# Reading a nanobody interface on EthD, one substitution at a time

## The surface being covered

The binder lies across a mostly greasy patch of its target, the ethyl tert-butyl ether degradation protein EthD from Pseudomonadota. Two helix segments, the edge of a strand and a proline-containing loop meet there, with a few acidic side chains among the nonpolar ones. The binder is a nanobody, and its three variable loops (CDR1, CDR2 and CDR3) do most of the touching. Both chains are numbered sequentially from their first residue.

Target sequence: MINLTVLYPQPDDVEKFESDYADHIKLFHKRTGLPNDVKPYTVTRFAHGPQGKPPYYLMFSMPFDSAEALELAMTSPGMQAVAADVNRISTWGAPTVLIGQSD

Starting nanobody: EVQLVESGGGLVQAGGSLRLSCAASGRTSSISAMGWFRQAPGKERTFVARIEVAGGSTYYADSVKGRFTISRDNAKNTVYLQMNSLKPEDTAIYYCAAGAPTYSNRMRLYWGQGTQVTVSS

A model of the two together, with the target as the first chain:
Amino acid sequence: MINLTVLYPQPDDVEKFESDYADHIKLFHKRTGLPNDVKPYTVTRFAHGPQGKPPYYLMFSMPFDSAEALELAMTSPGMQAVAADVNRISTWGAPTVLIGQSD
Amino acid sequence: EVQLVESGGGLVQAGGSLRLSCAASGRTSSISAMGWFRQAPGKERTFVARIEVAGGSTYYADSVKGRFTISRDNAKNTVYLQMNSLKPEDTAIYYCAAGAPTYSNRMRLYWGQGTQVTVSS
């Protein structure tokens, strides 16, 4: 299984970030054509860490069954528009984009 | 679950044209994109063209740009590949693919059985 992961740094204004992120998710469903109740991703918010405030506030993770499925998504114009929007909403630091393989 | 059936392959002279069709059935409401891949003898399967369900945006491999056109009939859940100006190097098994989440919410490519396209010089 291959995971596309986006990590957002801690925002100075959490309320503004959450509003922007909600709009970002609306864009995701609009550009992928997925119904609003079909969510092939998880969103994790980091409230606490063992060393105090964690370096990331929010993690988006989207699993793919194959490299071909990921490649089709990464080259799609809709997903490219979503990827560009990540930069619009992550104004408190550059987002970290990771492609990982899990067993 | 999504099932895909290709048709329209065959033998054609270089410079000729073919139109491939792919009909989707099953859980088609969650399909986000459909497209075509091809596999030449002894080679890996490679991307050819894609059409997105939302908005109809298309994307092509460089090797087929300007010669191939992908289109979709929304009412029939059917995608087409119009192949013009065919070259012997276009000879391959052409596979229809559909991107959709599984019931366990992972993104998967579903594959058809393939249709042979042979371009003779």

On the target, Leu72 to Pro77 faces CDR2, while Met62 to Asp65, Glu68 and Ala69 face CDR3. The loop from Leu34 to Pro40 lies near CDR1 and the tip of CDR3. In the starting design, binder Arg106 and Arg108 both form salt bridges with target Asp65, and binder Met107 sits between them on the strand.

Structures and binding effects alike come from a structure prediction model; nothing here was measured in a laboratory.

## CDR1 and the middle of the interface

Consider Glu52Trp/Met107Ile/Leu109Tyr. In CDR2, Glu52 hydrogen-bonds to target Ser76 and to the backbone of Gly78. In CDR3, Met107 packs against Pro40, Met62 and Phe64, and its backbone pairs with Pro63 and Asp65. Leu109 rests on Glu68 and Ala69. With these three substitutions, is binding to the target tightened or loosened?

Prediction: Loosened, by a wide margin. The mutant has no reliable modelled placement on the target, so its contacts cannot be read and no single substitution can be blamed. The starting design stays the best so far.

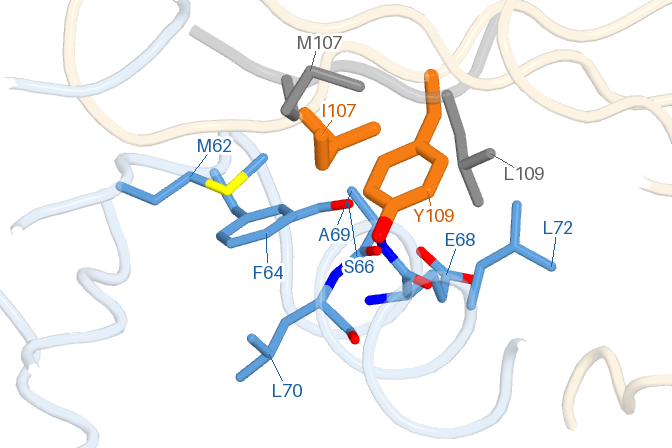
Met107Ile and Leu109Tyr laid onto the earlier design's pose, with old side chains gray, new ones orange and target residues Met62, Phe64, Glu68, Ala69 and Leu72 among those in blue. Each close-up shows one of several predicted models, with close polar atoms joined by dashes; only those that persist from model to model count as bonds in the text.

Next comes Ser32Met in CDR1. Ser32 only grazes target Thr32 and Leu34. For this mutant, indicate the direction of any change in binding to the target.

Prediction: Strongly upward; binding improves. Met32 now packs against Thr32 and Leu34, probably because its longer, nonpolar side chain fills space that serine leaves open. Glu52 and Tyr59 also gain contact with Pro77, although Glu52 gives up its bond to Gly78. Ser32Met is carried forward in the best design so far.

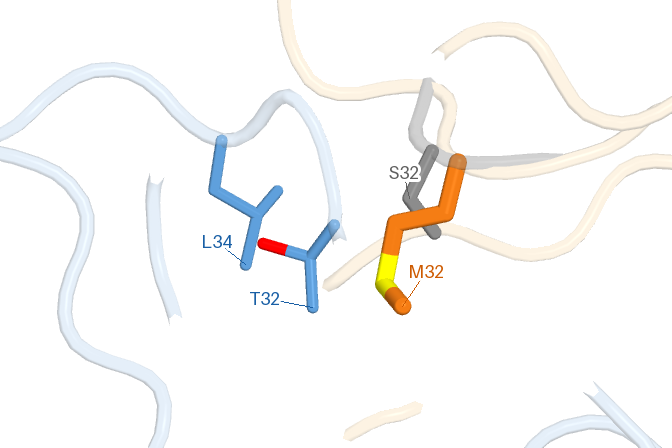
Ser32Met beside target residues Thr32 and Leu34.

Now Ser30Thr/Ala33Gly/Glu52Gly. Ser30 lightly touches target Leu34 and Val38, Ala33 packs on Leu72, and Glu52 bonds to Ser76 while lying against Ser76 and Pro77. Say whether this trio hurts or helps the binder's binding to the target.

Prediction: Hurts, severely. Thr30 does pack on Val38, but Gly33 merely brushes Leu72 and Gly52 has no lasting contact. One plausible reason is that glycine, lacking a side chain, cannot replace what Glu52 was doing; the trio does not isolate that effect. None of the three is kept.

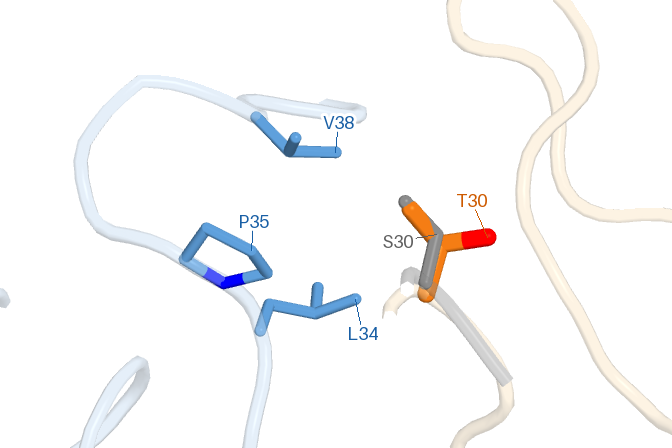
Ser30Thr near target residues Leu34, Pro35 and Val38.

The next mutant is Arg27Val/Met107Trp/Arg108Ala. Arg27, in CDR1, barely reaches target Val38. Met107 packs on Pro40, Met62 and Phe64, and Arg108 forms its salt bridge with Asp65. Is binding to the target tightened or loosened?

Prediction: Loosened, and greatly so. No trustworthy placement emerges, leaving no new contacts to compare. Alanine cannot carry the charge that Arg108 offers Asp65, which may contribute, but the other two changes are not ruled out. The Ser32Met design remains the best so far.

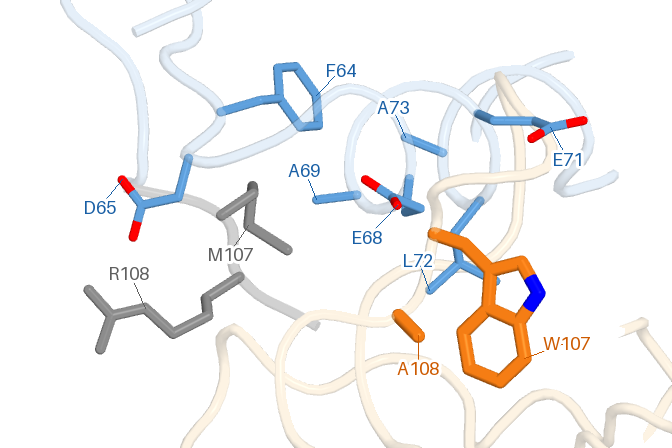
Met107Trp and Arg108Ala laid onto the earlier design's pose, near target residues including Phe64, Asp65, Glu68 and Leu72.

## The Leu72 to Pro77 stretch and its neighbours

Ser30Thr returns, this time with Glu52Gln. Ser30 still only skims Leu34 and Val38; Glu52 bonds to Ser76 and packs on Ser76 and Pro77. For the Ser30Thr/Glu52Gln mutant, indicate the direction of any change in binding to the target.

Prediction: Upward; binding improves. Thr30 packs on Val38. Gln52 bonds to the backbone of Leu72 and stays against Ser76, though it leaves Pro77. Met32 adds contacts with Met62 and Ala73. Glutamine is neutral yet still polar, which may suit this spot, but the pair was tested together and the credit cannot be divided. Both substitutions are carried forward.

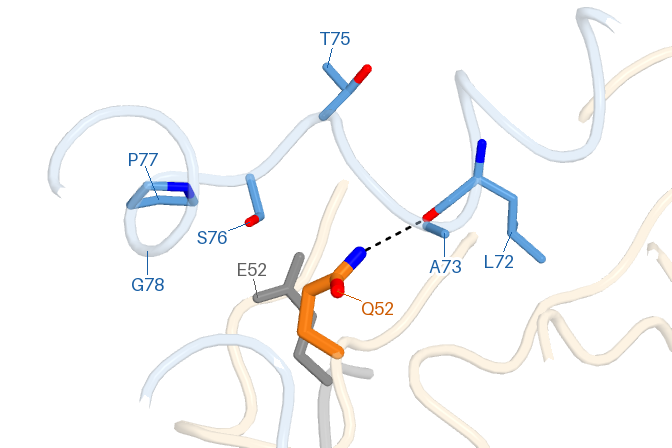
Glu52Gln near target residues Leu72, Ala73, Thr75, Ser76, Pro77 and Gly78.

Gly99, in CDR3, barely touches target Leu72. Say whether Gly99Leu hurts or helps the binder's binding to the target.

Prediction: Neither, to any clear degree. Leu99 packs on Ala69, Leu72 and Ala73, but Met32 loses Met62 and Ala73, and Ala33 loses Leu72. The new greasy contacts may simply be offset by those losses. Gly99 stays in the best design so far.

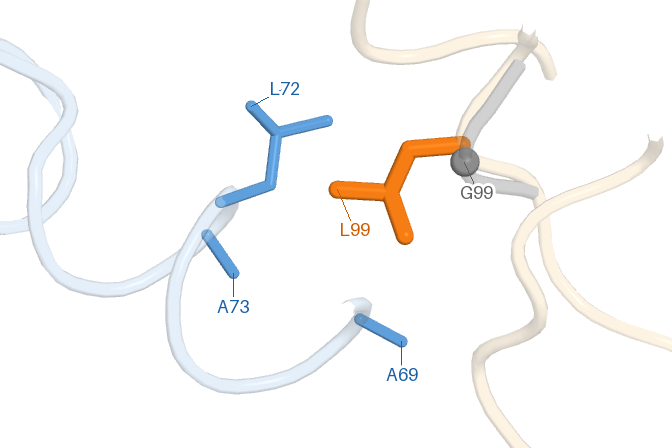
Gly99Leu near target residues Ala69, Leu72 and Ala73.

Pro101, further along CDR3, packs on target Leu34 and Pro40. With Pro101Phe, is binding to the target tightened or loosened?

Prediction: Loosened, by a large amount. The modelled complex is too uncertain to show where Phe101 goes. Its greater bulk may not fit the space proline occupies, though no contacts are available to confirm this. Pro101 is retained.

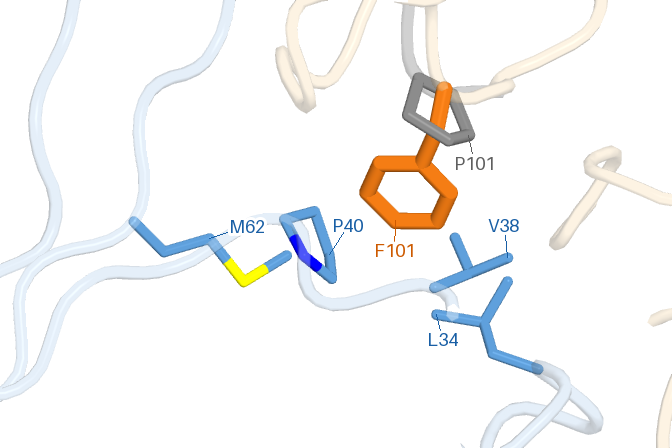
Pro101Phe near target residues Leu34, Val38, Pro40 and Met62.

Next, Arg50Tyr/Arg106Met. Arg50, in CDR2, packs on target Leu72 and Thr75 and bonds to the backbone of Thr75. Arg106, in CDR3, lies on Met1 and Pro63 and makes a salt bridge with Asp65. For this mutant, indicate the direction of any change in binding to the target.

Prediction: Steeply downward; binding deteriorates. Tyr50 is well occupied, packing on Leu72, Ser76 and Pro77 and bonding to the backbone of Thr75 and Ser76. Met106 touches Met1, Pro63, Phe64 and Asp65, but uncharged methionine cannot keep the salt bridge, a likely part of the cost. Both arginines stay.

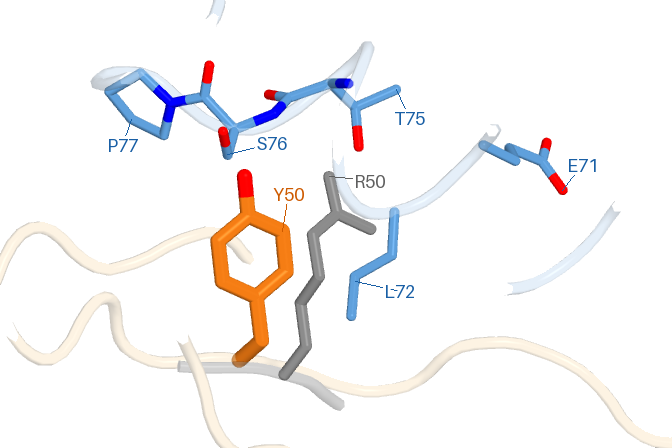
Arg50Tyr near target residues Glu71, Leu72, Thr75, Ser76 and Pro77.

Three CDR3 changes follow: Ala98Tyr/Thr102Gly/Arg108Leu. Ala98 just brushes target Leu72, Thr102 has no lasting target contact, and Arg108 packs on Asp65 and pairs with its charge. Say whether the trio hurts or helps the binder's binding to the target.

Prediction: Hurts, badly. Tyr98 reaches no further than alanine did, and Gly102 remains without contact. Leu108 still lies against Asp65 but has no charge to pair with it, which is the clearest visible loss, though not an isolated one. The best design so far is unchanged.

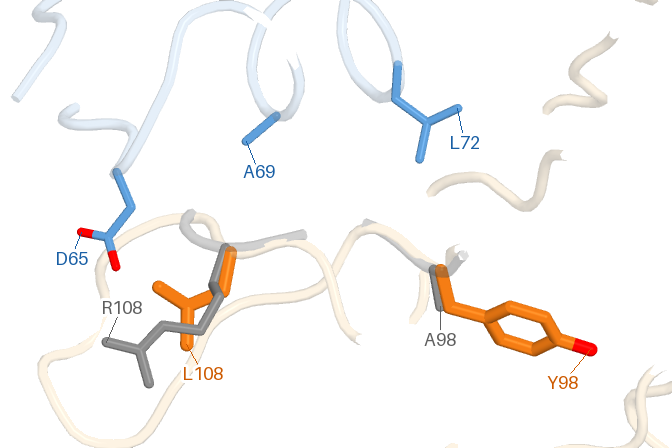
Ala98Tyr and Arg108Leu near target residues Asp65, Ala69 and Leu72.

## The Met62 to Phe64 strand and acidic Asp65

Met107 is now changed alone. It packs on target Pro40, Met62 and Phe64, while its backbone pairs with Pro63 and Asp65. With Met107Tyr, is binding to the target tightened or loosened?

Prediction: Loosened, strongly. The backbone pairing survives and Tyr107 reaches Met62, Phe64, Ala69 and Ala73, but contact with Pro40 goes. Thr30 also leaves Val38, and Met32 leaves Met62 and Ala73. The larger aromatic ring may disturb its surroundings more than its own contacts repay. Met107 is kept.

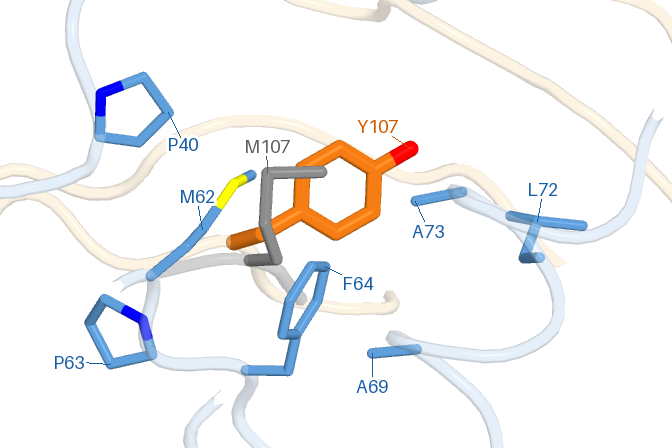
Met107Tyr near target residues Pro40, Met62, Pro63, Phe64, Ala69, Leu72 and Ala73.

Now Ala33Ile/Asn105Trp/Arg106Met. Ala33 packs on target Leu72, Asn105 on Lys39 and Pro40, and Arg106 on Met1 and Pro63, with its salt bridge to Asp65. For this mutant, indicate the direction of any change in binding to the target.

Prediction: Far downward; binding deteriorates. Ile33 and Trp105 touch the same target residues as before. Met106 packs on Met1, Pro63, Phe64 and Asp65 but again lacks the charge for a salt bridge, which may explain part of the drop. None of the three is carried forward.

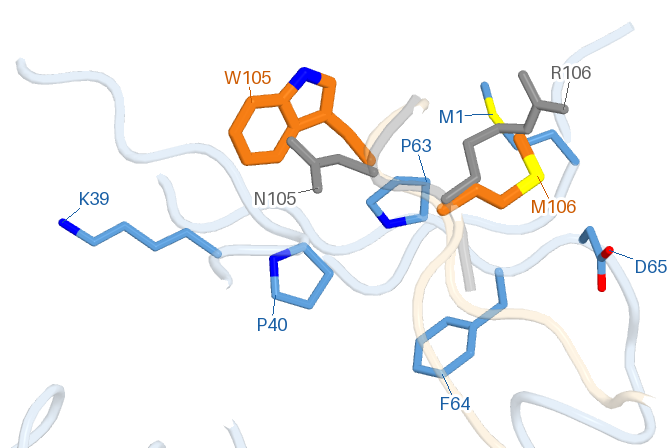
Asn105Trp and Arg106Met near target residues Met1, Lys39, Pro40, Pro63, Phe64 and Asp65.

The following mutant is Ala33Gly/Arg50Tyr/Leu109Arg. Ala33 packs on target Leu72; Arg50 packs on Leu72 and Thr75 and bonds to the backbone of Thr75; Leu109 packs on Glu68, Ala69 and Leu72. Say whether this combination hurts or helps the binder's binding to the target.

Prediction: Hurts, by a wide margin. The model settles on no dependable arrangement, so there are no contacts to explain the fall or apportion it. All three original residues stay.

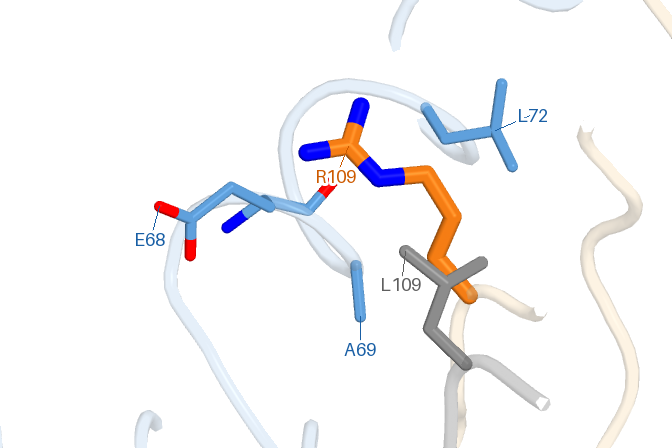
Leu109Arg near target residues Glu68, Ala69 and Leu72.

Next, Ser29Gln/Ala98Leu/Arg106Ala. Ser29, in CDR1, grazes target Gly33 and Pro35; Ala98 grazes Leu72; Arg106 packs on Met1 and Pro63 and holds its salt bridge with Asp65. Is binding to the target tightened or loosened?

Prediction: Loosened, heavily. Gln29 has no lasting contact and Leu98 still only grazes Leu72. Ala106 keeps Met1 and Pro63, but its small neutral side chain cannot pair with Asp65, a probable contributor among the three. The best design so far stands.

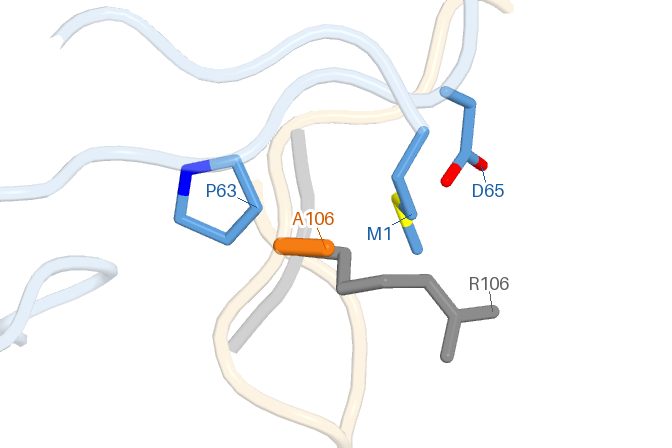
Arg106Ala near target residues Met1, Pro63 and Asp65.

A gentler change at the same position comes with Gly99Asn/Arg106Lys. Gly99 barely meets target Leu72, and Arg106 has the contacts just described. For this mutant, indicate the direction of any change in binding to the target.

Prediction: Markedly downward; binding deteriorates. Asn99 bonds to the backbone of Ala69 and packs on Leu72. Lys106 stays on Met1 and Pro63, yet the salt bridge disappears from the model. Positive charge alone may therefore not be enough here, although Asn99 could share the blame. Neither is kept.

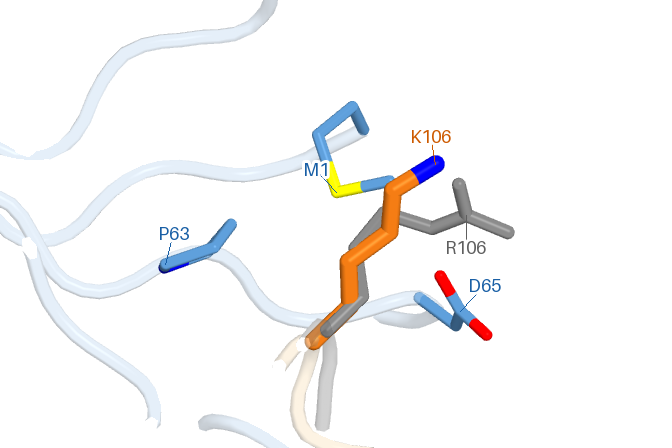
Arg106Lys near target residues Met1, Pro63 and Asp65.

## The rim: Pro77, Arg31 and the Val38 to Pro40 loop

Ser29Gly/Ser57Thr changes two small residues. Ser29 lightly touches target Gly33 and Pro35, and Ser57, in CDR2, packs on Pro77. Say whether the pair hurts or helps the binder's binding to the target.

Prediction: Hurts, plainly but less than the severe cases. Gly29 and Thr57 keep the same target contacts as the serines. Met32 loses Met62, while Phe37 gains Leu72; these shifts do not really account for the result. Both serines remain.

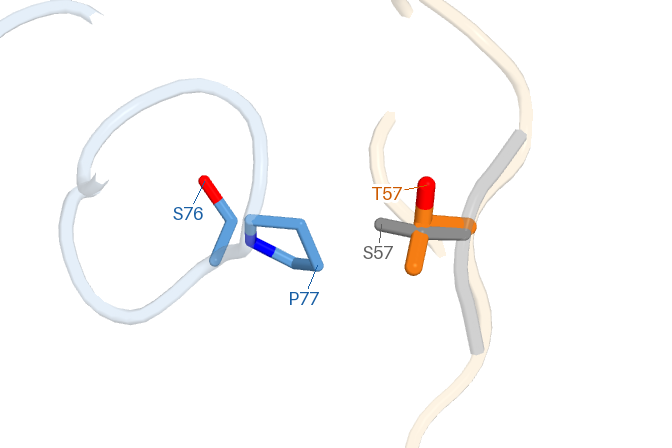
Ser57Thr near target residues Ser76 and Pro77.

Now Thr30Val/Ala54Val/Gly99Leu. Thr30 packs on target Val38, Ala54 in CDR2 packs on Arg31 and Thr32, and Gly99 barely touches Leu72. With these substitutions, is binding to the target tightened or loosened?

Prediction: Tightened. Val30 holds Val38, Val54 keeps Arg31 but not Thr32, and Leu99 packs on Ala69, Leu72 and Ala73. Pro101 regains Val38, while Met32 again loses Met62 and Ala73. Gly99Leu alone made little difference earlier, so the gain may come from the valines or from the combination. All three are carried forward.

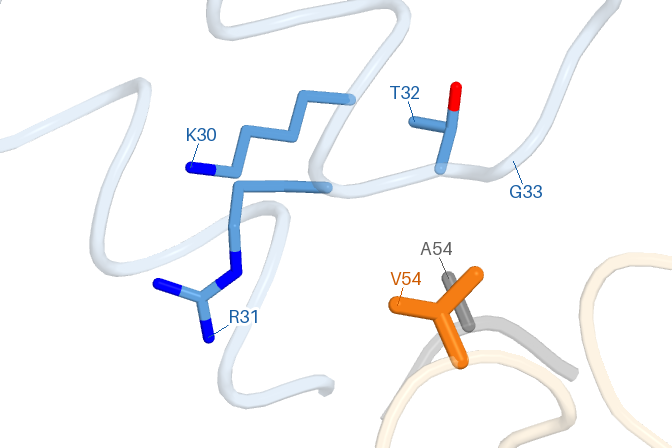
Ala54Val near target residues Lys30, Arg31, Thr32 and Gly33.

Pro101 now packs on target Leu34, Val38 and Pro40. For the Pro101His mutant, indicate the direction of any change in binding to the target.

Prediction: Downward; binding deteriorates. His101 keeps Val38 and Pro40 but loses Leu34, and neighbouring Asn105 loses Lys39 and Pro40. The more polar histidine may be a poorer match for this greasy loop. Pro101 stays in the best design so far.

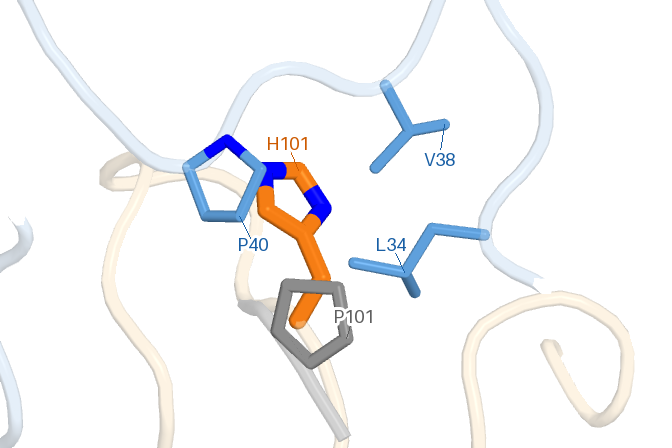
Pro101His near target residues Leu34, Val38 and Pro40.

Met107Tyr is tried again in the updated design, where Met107 still packs on target Pro40, Met62 and Phe64 with its backbone paired to Pro63 and Asp65. Say whether it hurts or helps the binder's binding to the target.

Prediction: Hurts, clearly, though less drastically than before. Tyr107 keeps every earlier contact, adds Pro63 and bonds to the backbone of Pro40. Pro101 loses Val38 and Asn105 loses Lys39, but the contacts as a whole do not explain the decline. Met107 is kept.

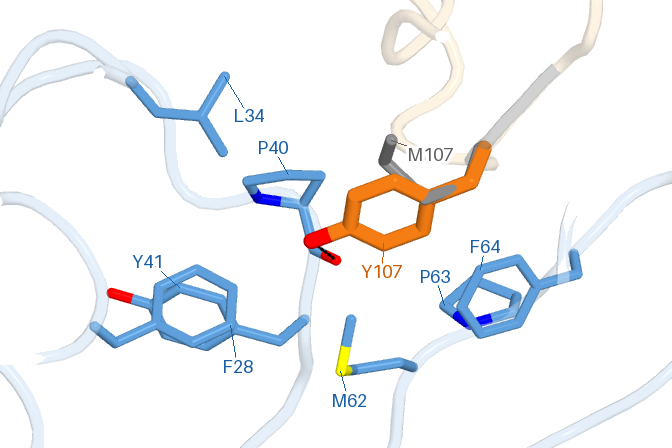
Met107Tyr near target residues Phe28, Leu34, Pro40, Tyr41, Met62, Pro63 and Phe64.

Leu99 packs on target Ala69, Leu72 and Ala73. With Leu99Phe, is binding to the target tightened or loosened?

Prediction: Seemingly neither. Phe99 keeps those contacts and adds Phe64. Elsewhere, Tyr59 gains Pro77 while Ser57 loses it, and Gln52 leaves Ser76. Both side chains are large and nonpolar, which may be why the swap matters so little. Leu99 is retained.

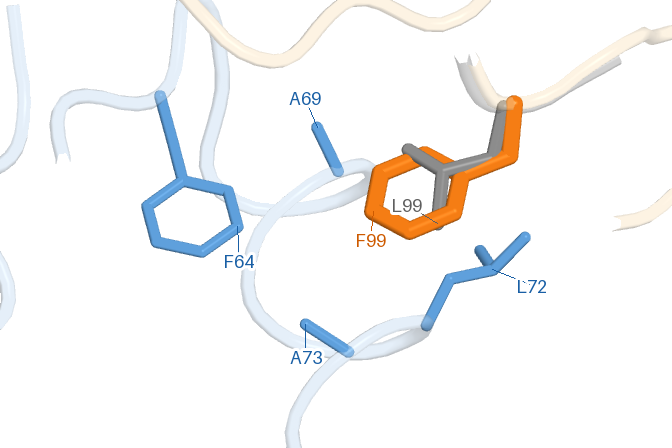
Leu99Phe near target residues Phe64, Ala69, Leu72 and Ala73.

The overall best is therefore the mutant that brought in Val30, Val54 and Leu99. Relative to the starting nanobody it carries Ser30Val/Ser32Met/Glu52Gln/Ala54Val/Gly99Leu, and its predicted binding is far better than the start's.

Final nanobody: EVQLVESGGGLVQAGGSLRLSCAASGRTSVIMAMGWFRQAPGKERTFVARIQVVGGSTYYADSVKGRFTISRDNAKNTVYLQMNSLKPEDTAIYYCAALAPTYSNRMRLYWGQGTQVTVSS

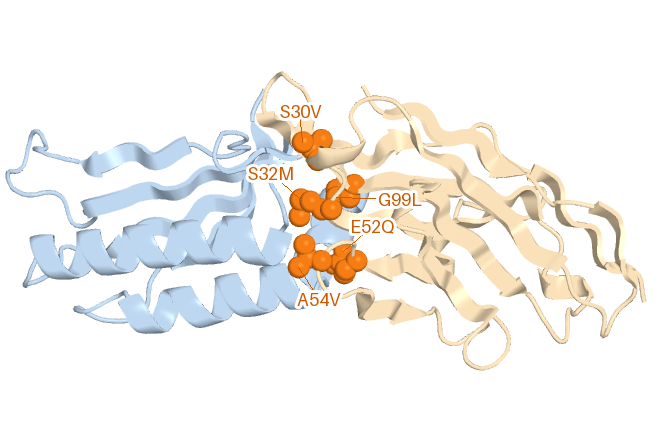
The whole final complex, with the target pale blue, the binder pale orange and the side chains that differ from the start shown as orange spheres.

## What this target wants from a binder

The predictions favor a positive charge on either side of Met107, facing target Asp65. Arg106 is best left as arginine: methionine, alanine and lysine all lose the salt bridge and fall far behind, though always alongside other changes. Arg108 looks similar, with alanine and leucine both appearing in much weaker mutants.

Between them, position 107 favors methionine against Pro40, Met62 and Phe64. Tyrosine alone is worse in two backgrounds, and isoleucine and tryptophan appear only in failing combinations. Position 101 favors proline against the Leu34 to Pro40 loop; phenylalanine and histidine each do worse alone.

In CDR1, a long nonpolar side chain at position 32 has the clearest support, since Ser32Met alone brings a large predicted gain. Threonine and then valine at position 30 appear in improved designs, but always with company. So does valine at position 54, beside target Arg31.

Facing Leu72 to Pro77, the predictions favor neutral, polar glutamine at position 52, while glycine and tryptophan there belong to losing combinations. Arg50 and Leu109 are also safest unchanged, though their replacements were never tested alone. Position 99 is more forgiving: leucine matches glycine, and phenylalanine matches leucine.

What to avoid, then, is giving up the charges facing Asp65 or reshaping the Met107 and Pro101 contacts. A new side chain that touches more of the target is not enough by itself: several mutants gain contacts and are still predicted to bind less well.